Side-chain swaps in an antibody Fv against a barstar domain-containing protein

The target was a barstar (barnase inhibitor) domain-containing protein from Sphingomonadales.

Target sequence: MHTLKLDGSCWSSKEDFYDALAATLGSFSGHGRNADAFLETMVYYLHLNTIQPPYVVVVEDAPKALLPFLHDFASWVAEARQDRIDDPDWGEDIEVAVRVE

Starting Fv, with the heavy chain (HC) and light chain (LC) each numbered sequentially: VH: QVQLVQSGAEVKKPGASVKVSCKGSGYKFKNYLMHWVRQAPGQRLEWIGEIHPEYGEAKYNQKFKGRVTLTVDISASTAYMELSSLRSEDTAVYYCARLPNRRRRRPQNDIWGQGTLVTVSS VL: DVVMTQSPLSLPVTPGEPASISCRSSQSLKSSFFFNYLNWYLQKPGQSPQLLIYGISNRASGVPDRFSGSGSGTDFTLKISRVEAEDVGVYYCMQNLESPYTFGQGTKVEIK

The two are predicted to dock like this:
């Protein structure tokens, strides 16, 4: 289990989070900066990121204005993980999570 | 049983405001977005906005240009839609709905309130 | 805003026969391999709308398998393999890719 810490103290937008996430995961060149792209590569097409499960991304000190979005993103990752578990074509749990501190 | 029960029909004059309530039961109210949709007579369905009950964050159809306010009272499991500066073209049935999470791939159900007729006439 | 255009707007049917409704969006509704943002609703006479199909082709819970959805990008189809009397009402396609979410004009299906 890898703990991947992201320092959110200087972020001003969602794009700052997505850039940091792409950097820490080692996402491929051209990776989209949106939730759907990350859900796809974190939960399904894992080979498009250098960092492989198991891991947890821990977001620290994010601006208050970004907290609703960050909590939503964490829940979307958890939901996508559960959807993979229940999918007959994929059927295998992969241990990825996002935690907001 | 999962239900959304809305407040009763309203008759308003132009320029007034209306506040429609939507009480959810049978599920964890704070865990699901609440959507608002209206339908004028003979017209298509029109999305008004959505609100995240836990965080109070709302998104609005810009057509309403700040005339609509969505709020929730988590302790009462109730969502509210307030529409101000009413016009005759705001006459419609207003629905609240718990729509499926657009990012889930598993089978889901929607739940709709029964609708609230708001009539705006002089 | 994403414009949703349905055809036909009126569809008289005979029970037991197939029916087909088309929907076109002004922009692609596919976000990724797994995320597609085209949905179908039915509003039966005197009732609130109900979800039939989400994500182009996934039936909502409890929806009969005579309903199927297909399409890609900007062109979508709802099919009813054998229409039953209870299938009358107005069918709407709907996009939830981006705010504001938008519906088609509706297709009124009725027994002729």
């Amino acid at each position: 289990m890898h703990t991947l810490k992201l320092d959110g103290s200087c972020w001003s937008s969602k794009e700052d989070f997505y850039d940091a996430l792409a950097a820490t995961l080692g996402s491929f060149s051209g990776h989209g900066r949106n939730a759907d792209a990350f859900l796809e590569t974190m939960v399904y097409y894992l080979h498009l990121n250098t960092i492989q499960p198991p891991y947890v991304v821990v977001v620290e000190d994010a601006p208050k204005a970004l907290l609703p979005f960050l909590h939503d993103f964490a829940s979307w990752v958890a939901e996508a993980r559960q959807d993979r578990i229940d999918d007959p074509d994929w059927g295998e749990d992969i241990e990825v999570a996002v935690r907001v501190e | 049983q999962v239900q959304l029960v809305q407040s009763g029909a309203e008759v308003k004059k132009p320029g007034a405001s209306v506040k429609v309530s939507c009480k959810g039961s049978g599920y964890k109210f704070k865990n699901y977005l609440m959507h608002w949709v209206r339908q004028a007579p003979g017209q298509r369905l029109e999305w008004i906005g959505e609100i995240h009950p836990e965080y109070g964050e709302a998104k609005y159809n810009q057509k309403f240009k700040g005339r609509v306010t969505l709020t929730v009272d988590i302790s009462a499991s109730t969502a509210y839609m307030e529409l101000s500066s009413l016009r005759s073209e705001d006459t419609a049935v207003y629905y609240c709905a718990r729509l499926p999470n657009r990012r889930r791939r598993r089978p889901q159900n929607d739940i709709w309130g029964q609708g609230t007729l708001v009539t705006v006439s002089s | 805003d994403v414009v949703m255009t349905q055809s036909p707007l009126s569809l008289p049917v005979t029970p037991g026969e197939p029916a087909s409704i088309s929907c076109r969006s002004s922009q692609s509704l596919k976000s990724s391999f797994f995320f597609n943002y085209l949905n179908w609703y039915l509003q039966k006479p005197g009732q609130s709308p109900q979800l039939l199909i989400y994500g182009i082709s996934n039936r909502a819970s409890g929806v009969p398998d005579r309903f199927s959805g297909s399409g890609s990008g900007t062109d979508f189809t709802l099919k009813i393999s054998r229409v039953e009397a209870e299938d009358v009402g107005v069918y709407y396609c709907m996009q939830n890719l981006e705010s504001p979410y938008t519906f088609g004009q509706g297709t009124k299906v009725e027994i002729k």

All structures and binding outcomes here are predictions, with no experimental measurements behind them.

(1) The first candidate combined HC Arg103Leu, HC Asn109Gln and LC Ser31Glu. HC Arg103 had formed a salt bridge with target Asp36 and rested against target Trp76, LC Ser31 had hydrogen-bonded to the same aspartate, and HC Asn109 had no stable contact. Predicted affinity worsened, and the starting design remained the running best. No reliable complex emerged, plausibly because target Asp36 lost a positive partner and gained a negative neighbour.

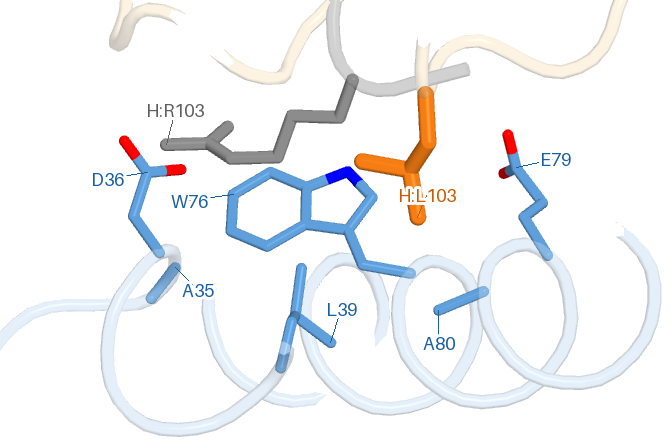
HC Arg103Leu, with the old side chain in gray, the new one in orange and target residues, including Asp36 and Trp76, in blue. Here and below, any dashes link polar atoms that lie close in one sampled model; the text goes by what most predictions agree on, which may be fewer bonds.

(2) LC Ser31His alone replaced the CDR-L1 hydroxyl that bonded to target Asp36. This candidate's affinity was estimated to be lower than that of the running best. Its placement was uncertain, but an imidazole ring may be too bulky to reproduce serine's close hydrogen bond.

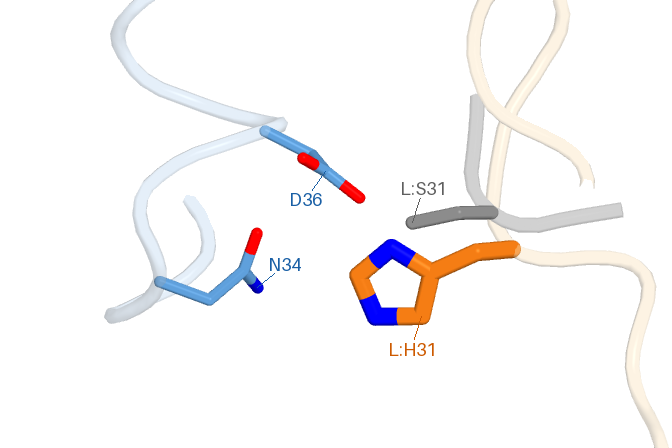
LC Ser31His beside target Asn34 and Asp36.

(3) HC Arg104Lys altered a CDR-H3 residue that lay against target Glu79 and Asp83 and formed a salt bridge with the latter. The swap amounted to a loss for predicted binding. The lysine's contacts could not be assigned. Since charge was preserved, arginine's reach or its broad guanidinium group probably mattered.

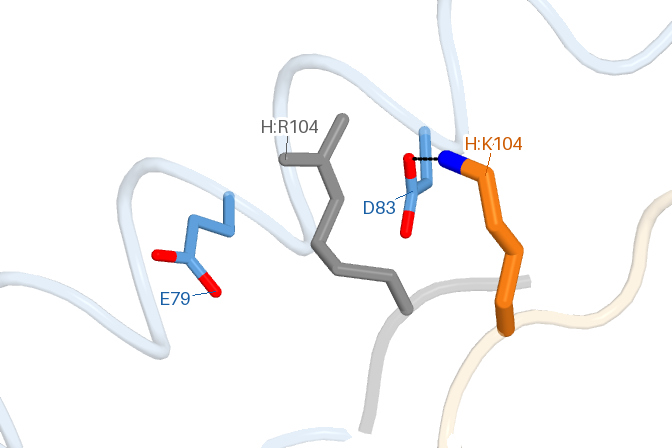
HC Arg104Lys with target Glu79 and Asp83.

(4) HC Arg105Gln replaced an arginine that hydrogen-bonded to target Tyr44, made a backbone hydrogen bond with target Asp83 and paired with target Asp87. It was judged a setback for modelled binding. No dependable structure resulted, although a neutral, shorter glutamine would be expected to forfeit the salt bridge.

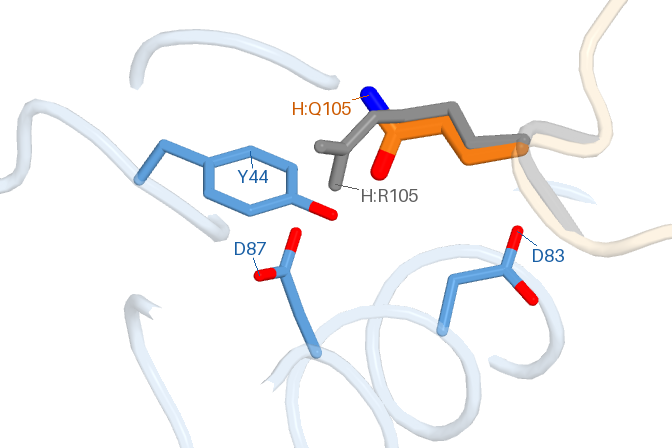
HC Arg105Gln, overlaid on the earlier design's pose, with target Tyr44, Asp83 and Asp87.

(5) HC Tyr55Phe, Arg103Phe and Arg104Tyr were made together. The original tyrosine had leaned on target Pro68 and His71, while the arginines had paired with target Asp36 and Asp83, respectively. Computed affinity declined. The binding mode was unresolved; aromatic rings probably could not compensate for the lost charges, though the missing hydroxyl at HC 55 may also have contributed.

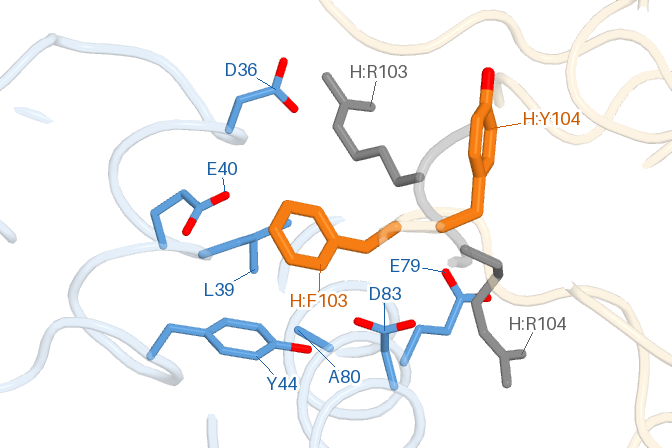
HC Arg103Phe and Arg104Tyr among target residues including Asp36, Glu79 and Asp83.

(6) HC Arg103His, Arg104Thr and Arg106Lys changed the respective salt-bridge partners of target Asp36, Asp83 and Asp86. Affinity was estimated to fall below that of the running best, still the starting design. The Fv could not be placed with confidence. Less positive charge facing an acidic surface was a likely cause, but no single swap could be blamed.

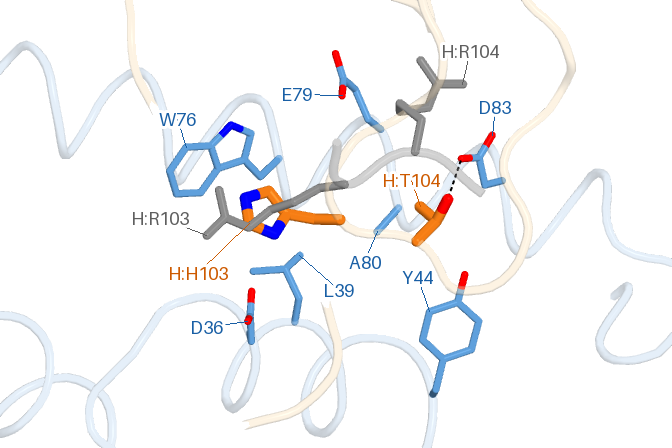
HC Arg103His and Arg104Thr near target Asp36, Trp76, Glu79 and Asp83.

(7) HC Pro100Val was paired with LC Ser32Gly. The proline had no persistent contact, and the serine only grazed target Glu40. The pair represented a gain for predicted binding and was carried forward. Valine likewise made no lasting contact, and glycine still grazed Glu40. Nearby, however, LC Phe34 gained a backbone hydrogen bond to that glutamate and LC Phe35 settled against it, while HC Arg106 lost its salt bridge with target Asp86. Either swap may have freed its loop's backbone to fit better.

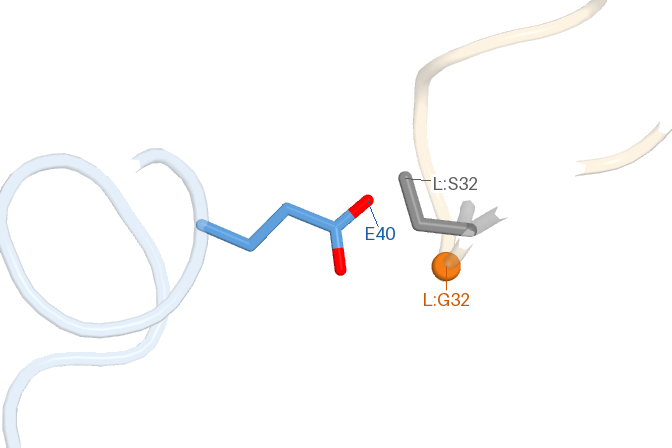
LC Ser32Gly beside target Glu40.

(8) HC Arg103Ser was combined with LC Phe34Glu. The arginine had engaged target Asp36 and Trp76, and the phenylalanine had nestled among target Glu40, Tyr44, Tyr45 and Trp90. The candidate was rated a major setback for modelled binding. No credible pose was obtained. Besides removing a salt bridge, the swaps presumably put a carboxylate in an aromatic patch that already bordered an acid.

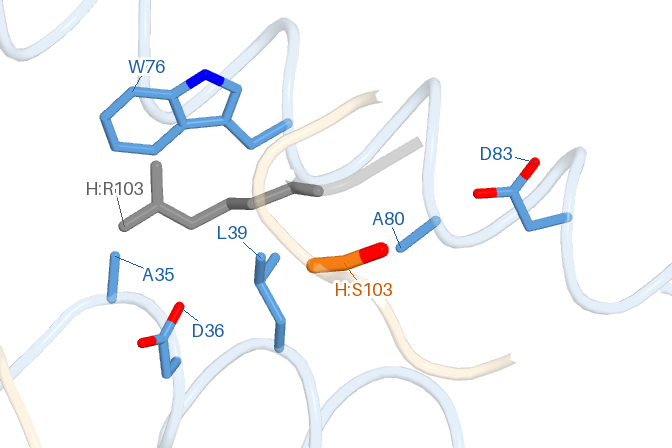
HC Arg103Ser with target residues including Asp36, Leu39 and Trp76.

(9) LC Ser31Asp replaced a serine that now both hydrogen-bonded to and pressed against target Asp36. Predicted affinity worsened sharply. The new contacts were undetermined, but repulsion between the aspartates was a likely explanation. Together with the histidine and glutamate candidates, this suggested a preference for a small, neutral hydrogen-bond donor.

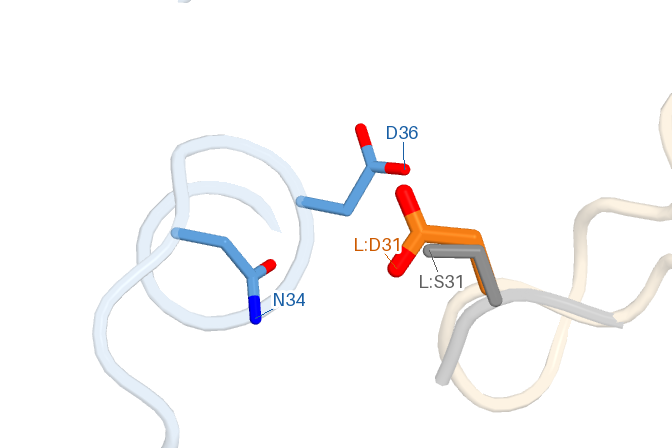
LC Ser31Asp, superimposed on the earlier design's pose, with target Asn34 and Asp36.

(10) HC Arg103Phe and LC Phe35His both altered neighbours of target Asp36. The arginine had also touched target Trp76, and LC Phe35 had covered target Leu39 and Glu40. Estimated affinity was far lower than that of the running best. The complex was poorly defined; loss of the salt bridge and a more polar ring beside the leucine could each have contributed.

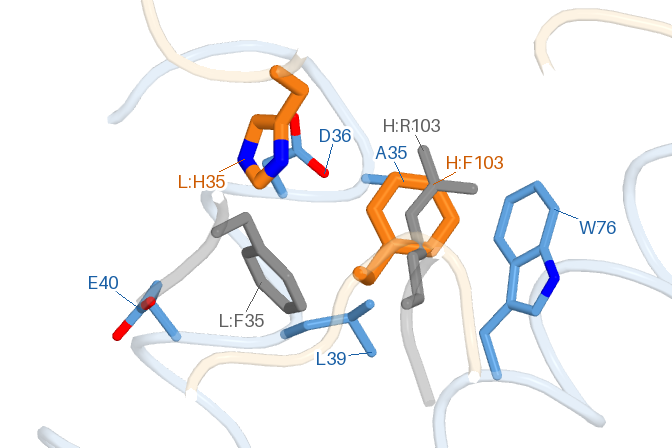
HC Arg103Phe and LC Phe35His around target Asp36, Leu39, Glu40 and Trp76.

(11) HC Lys30Thr, Leu33Tyr and Glu57Val changed two CDR-H1 residues without stable contacts and a CDR-H2 glutamate that merely brushed target Pro68. The set counted as a gain for computed binding, and all three swaps joined the running best. HC Tyr33 hydrogen-bonded to and lay against target Asp72, HC Val57 packed against Pro68, and HC Thr30 remained unengaged. Packing also increased between HC Tyr55 and target His71, and between HC Arg104 and target Asp83. Tyrosine's long reach and valine's nonpolar fit to proline plausibly helped, although neither was tested alone.

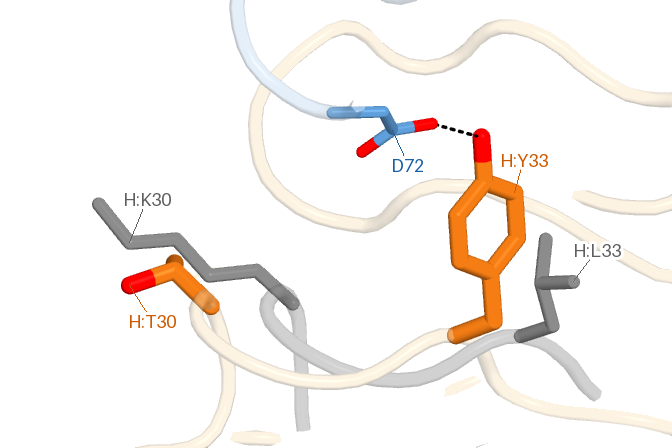
HC Leu33Tyr and Lys30Thr, shown with target Asp72.

(12) HC His52Asn, HC Tyr55Asn and LC Phe34Trp came next. The histidine by now only skimmed target Asp72, the tyrosine lay on target Pro68 and His71, and the phenylalanine occupied the target's aromatic patch. The combination was judged unfavourable for predicted binding. HC Asn52 still skimmed Asp72, HC Asn55 kept only a marginal contact with Pro68, and LC Trp34 retained target Glu40, Tyr44 and Tyr45 but not Trp90. Elsewhere, LC Phe33 and Tyr37 gained packing against target Leu48 and Asp36, respectively, while HC Tyr33 and LC Phe35 lost theirs against target Asp72 and Leu39. The lost ring contacts apparently outweighed the additions.

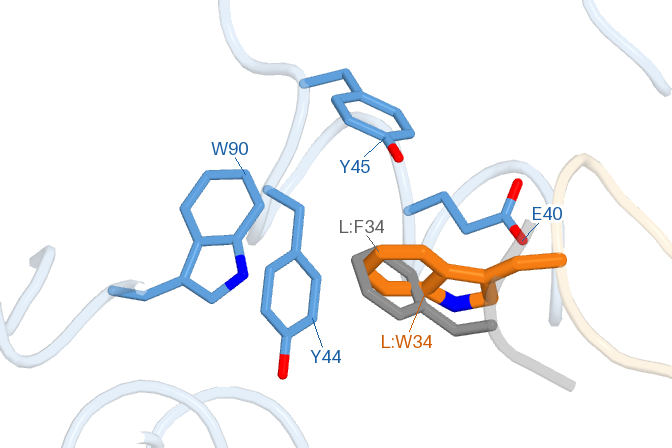
LC Phe34Trp among target Glu40, Tyr44, Tyr45 and Trp90.

(13) HC His52Tyr and LC Gly32Phe enlarged residues that lightly touched target Asp72 and Glu40, respectively. Computed affinity dropped steeply. No trustworthy arrangement was found. Either ring may have lacked room, and losing glycine may have restricted the CDR-L1 backbone.

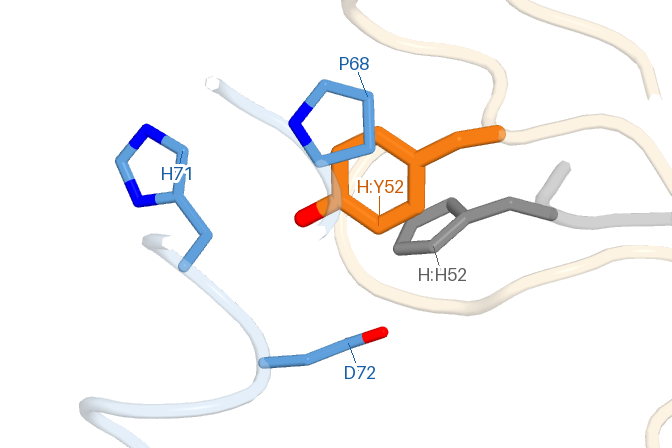
HC His52Tyr near target Pro68, His71 and Asp72.

(14) HC Tyr55Arg, HC Arg104Ser and LC Phe35Gly affected three parts of the target: Pro68 and His71; Glu79 and Asp83; and Asp36, Leu39 and Glu40. Affinity was estimated to lie far below that of the running best. Contacts could not be established, but removing two packing rings and a salt bridge probably weakened several anchors at once.

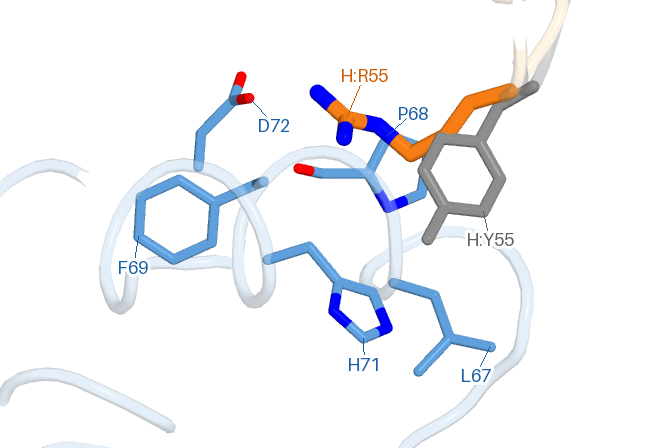
HC Tyr55Arg, laid over the earlier design's pose, near target Pro68, His71 and Asp72.

(15) HC Asn101Arg and Arg103Phe accompanied the reversion LC Gly32Ser. The asparagine had hydrogen-bonded to target Glu79, HC Arg103 had engaged target Asp36 and Trp76, and the glycine had grazed target Glu40. The result was a large loss for predicted binding. The pose was indeterminate. Every candidate lacking HC Arg103 had fared worse, suggesting that its charge was needed at that site, although it was never swapped alone.

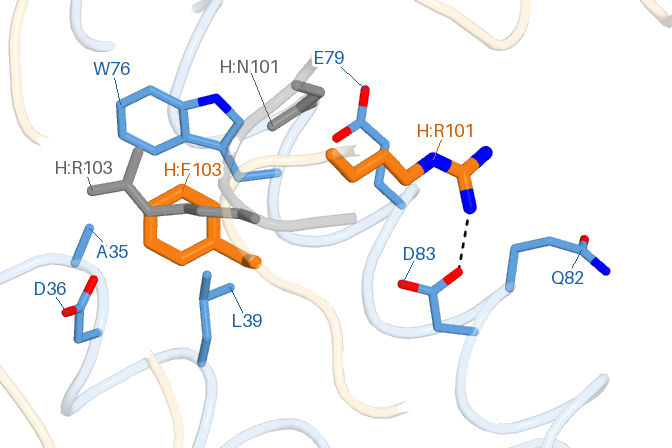
HC Arg103Phe and Asn101Arg with target residues including Asp36, Trp76 and Glu79.

(16) HC Asn109Glu changed a CDR-H3 residue with no sustained target contact. It was rated a major advance for modelled binding and was retained. The glutamate made no stable contact either. However, HC Arg104 and Arg106 gained salt bridges with target Glu79, and HC Arg105 packed against target Asp83. HC Asn101 lost its hydrogen bond to Glu79, and HC Arg104 its packing against Glu79 and Asp83. The added acid may have repositioned the arginines from within the loop, but the contacts did not establish how.

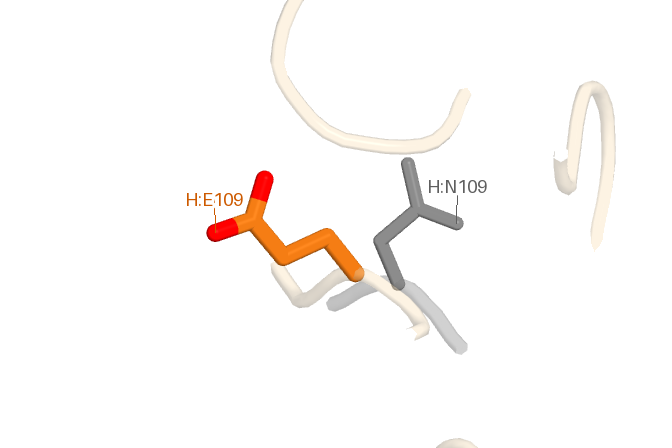
HC Asn109Glu, with no target residue near enough to be drawn.

Candidate 16 was the best overall, with predicted binding far better than that of the starting Fv. It carried HC Lys30Thr, Leu33Tyr, Glu57Val, Pro100Val and Asn109Glu, together with LC Ser32Gly.

Final Fv: VH: QVQLVQSGAEVKKPGASVKVSCKGSGYKFTNYYMHWVRQAPGQRLEWIGEIHPEYGVAKYNQKFKGRVTLTVDISASTAYMELSSLRSEDTAVYYCARLVNRRRRRPQEDIWGQGTLVTVSS VL: DVVMTQSPLSLPVTPGEPASISCRSSQSLKSGFFFNYLNWYLQKPGQSPQLLIYGISNRASGVPDRFSGSGSGTDFTLKISRVEAEDVGVYYCMQNLESPYTFGQGTKVEIK

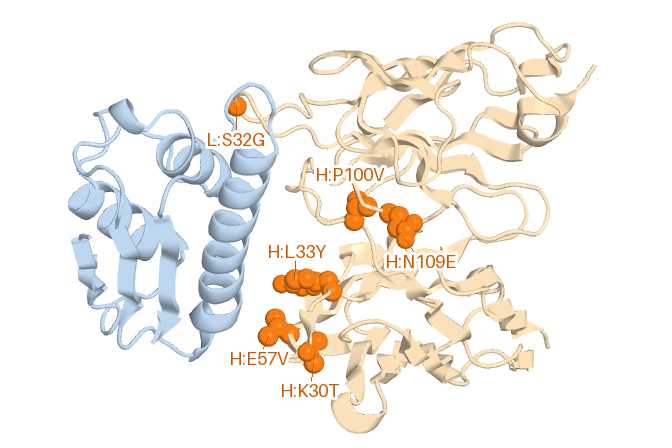
The final complex, with the target in pale blue, the Fv in pale orange and side chains that differ from the start as orange spheres.

The predictions favoured a binder that met this acidic target with arginines flanked by aromatic rings. HC Arg103 paired with target Asp36, HC Arg104 with Glu79, HC Arg105 with Asp87, and HC Arg106 with Glu79 and Asp83. Phenylalanines at LC 33 to 35 covered the surface around target Leu39, Glu40, Tyr44, Tyr45 and Trp90, while LC Ser31 and Tyr37 supplied hydrogen bonds to target Asp36. Target Pro68, His71 and Asp72 were suited by tyrosines at HC 33 and 55 and a valine at HC 57. In supporting positions, the predictions favoured glutamate at HC 109 and, as a pair, HC Val100 and LC Gly32. They argued against acidic or bulky residues at LC 31 and against replacing the contacting arginines, even with lysine at HC 104. On the less direct evidence of combined swaps, they also disfavoured removing the rings at HC 55, LC 34 and LC 35, or enlarging HC 52 and LC 32.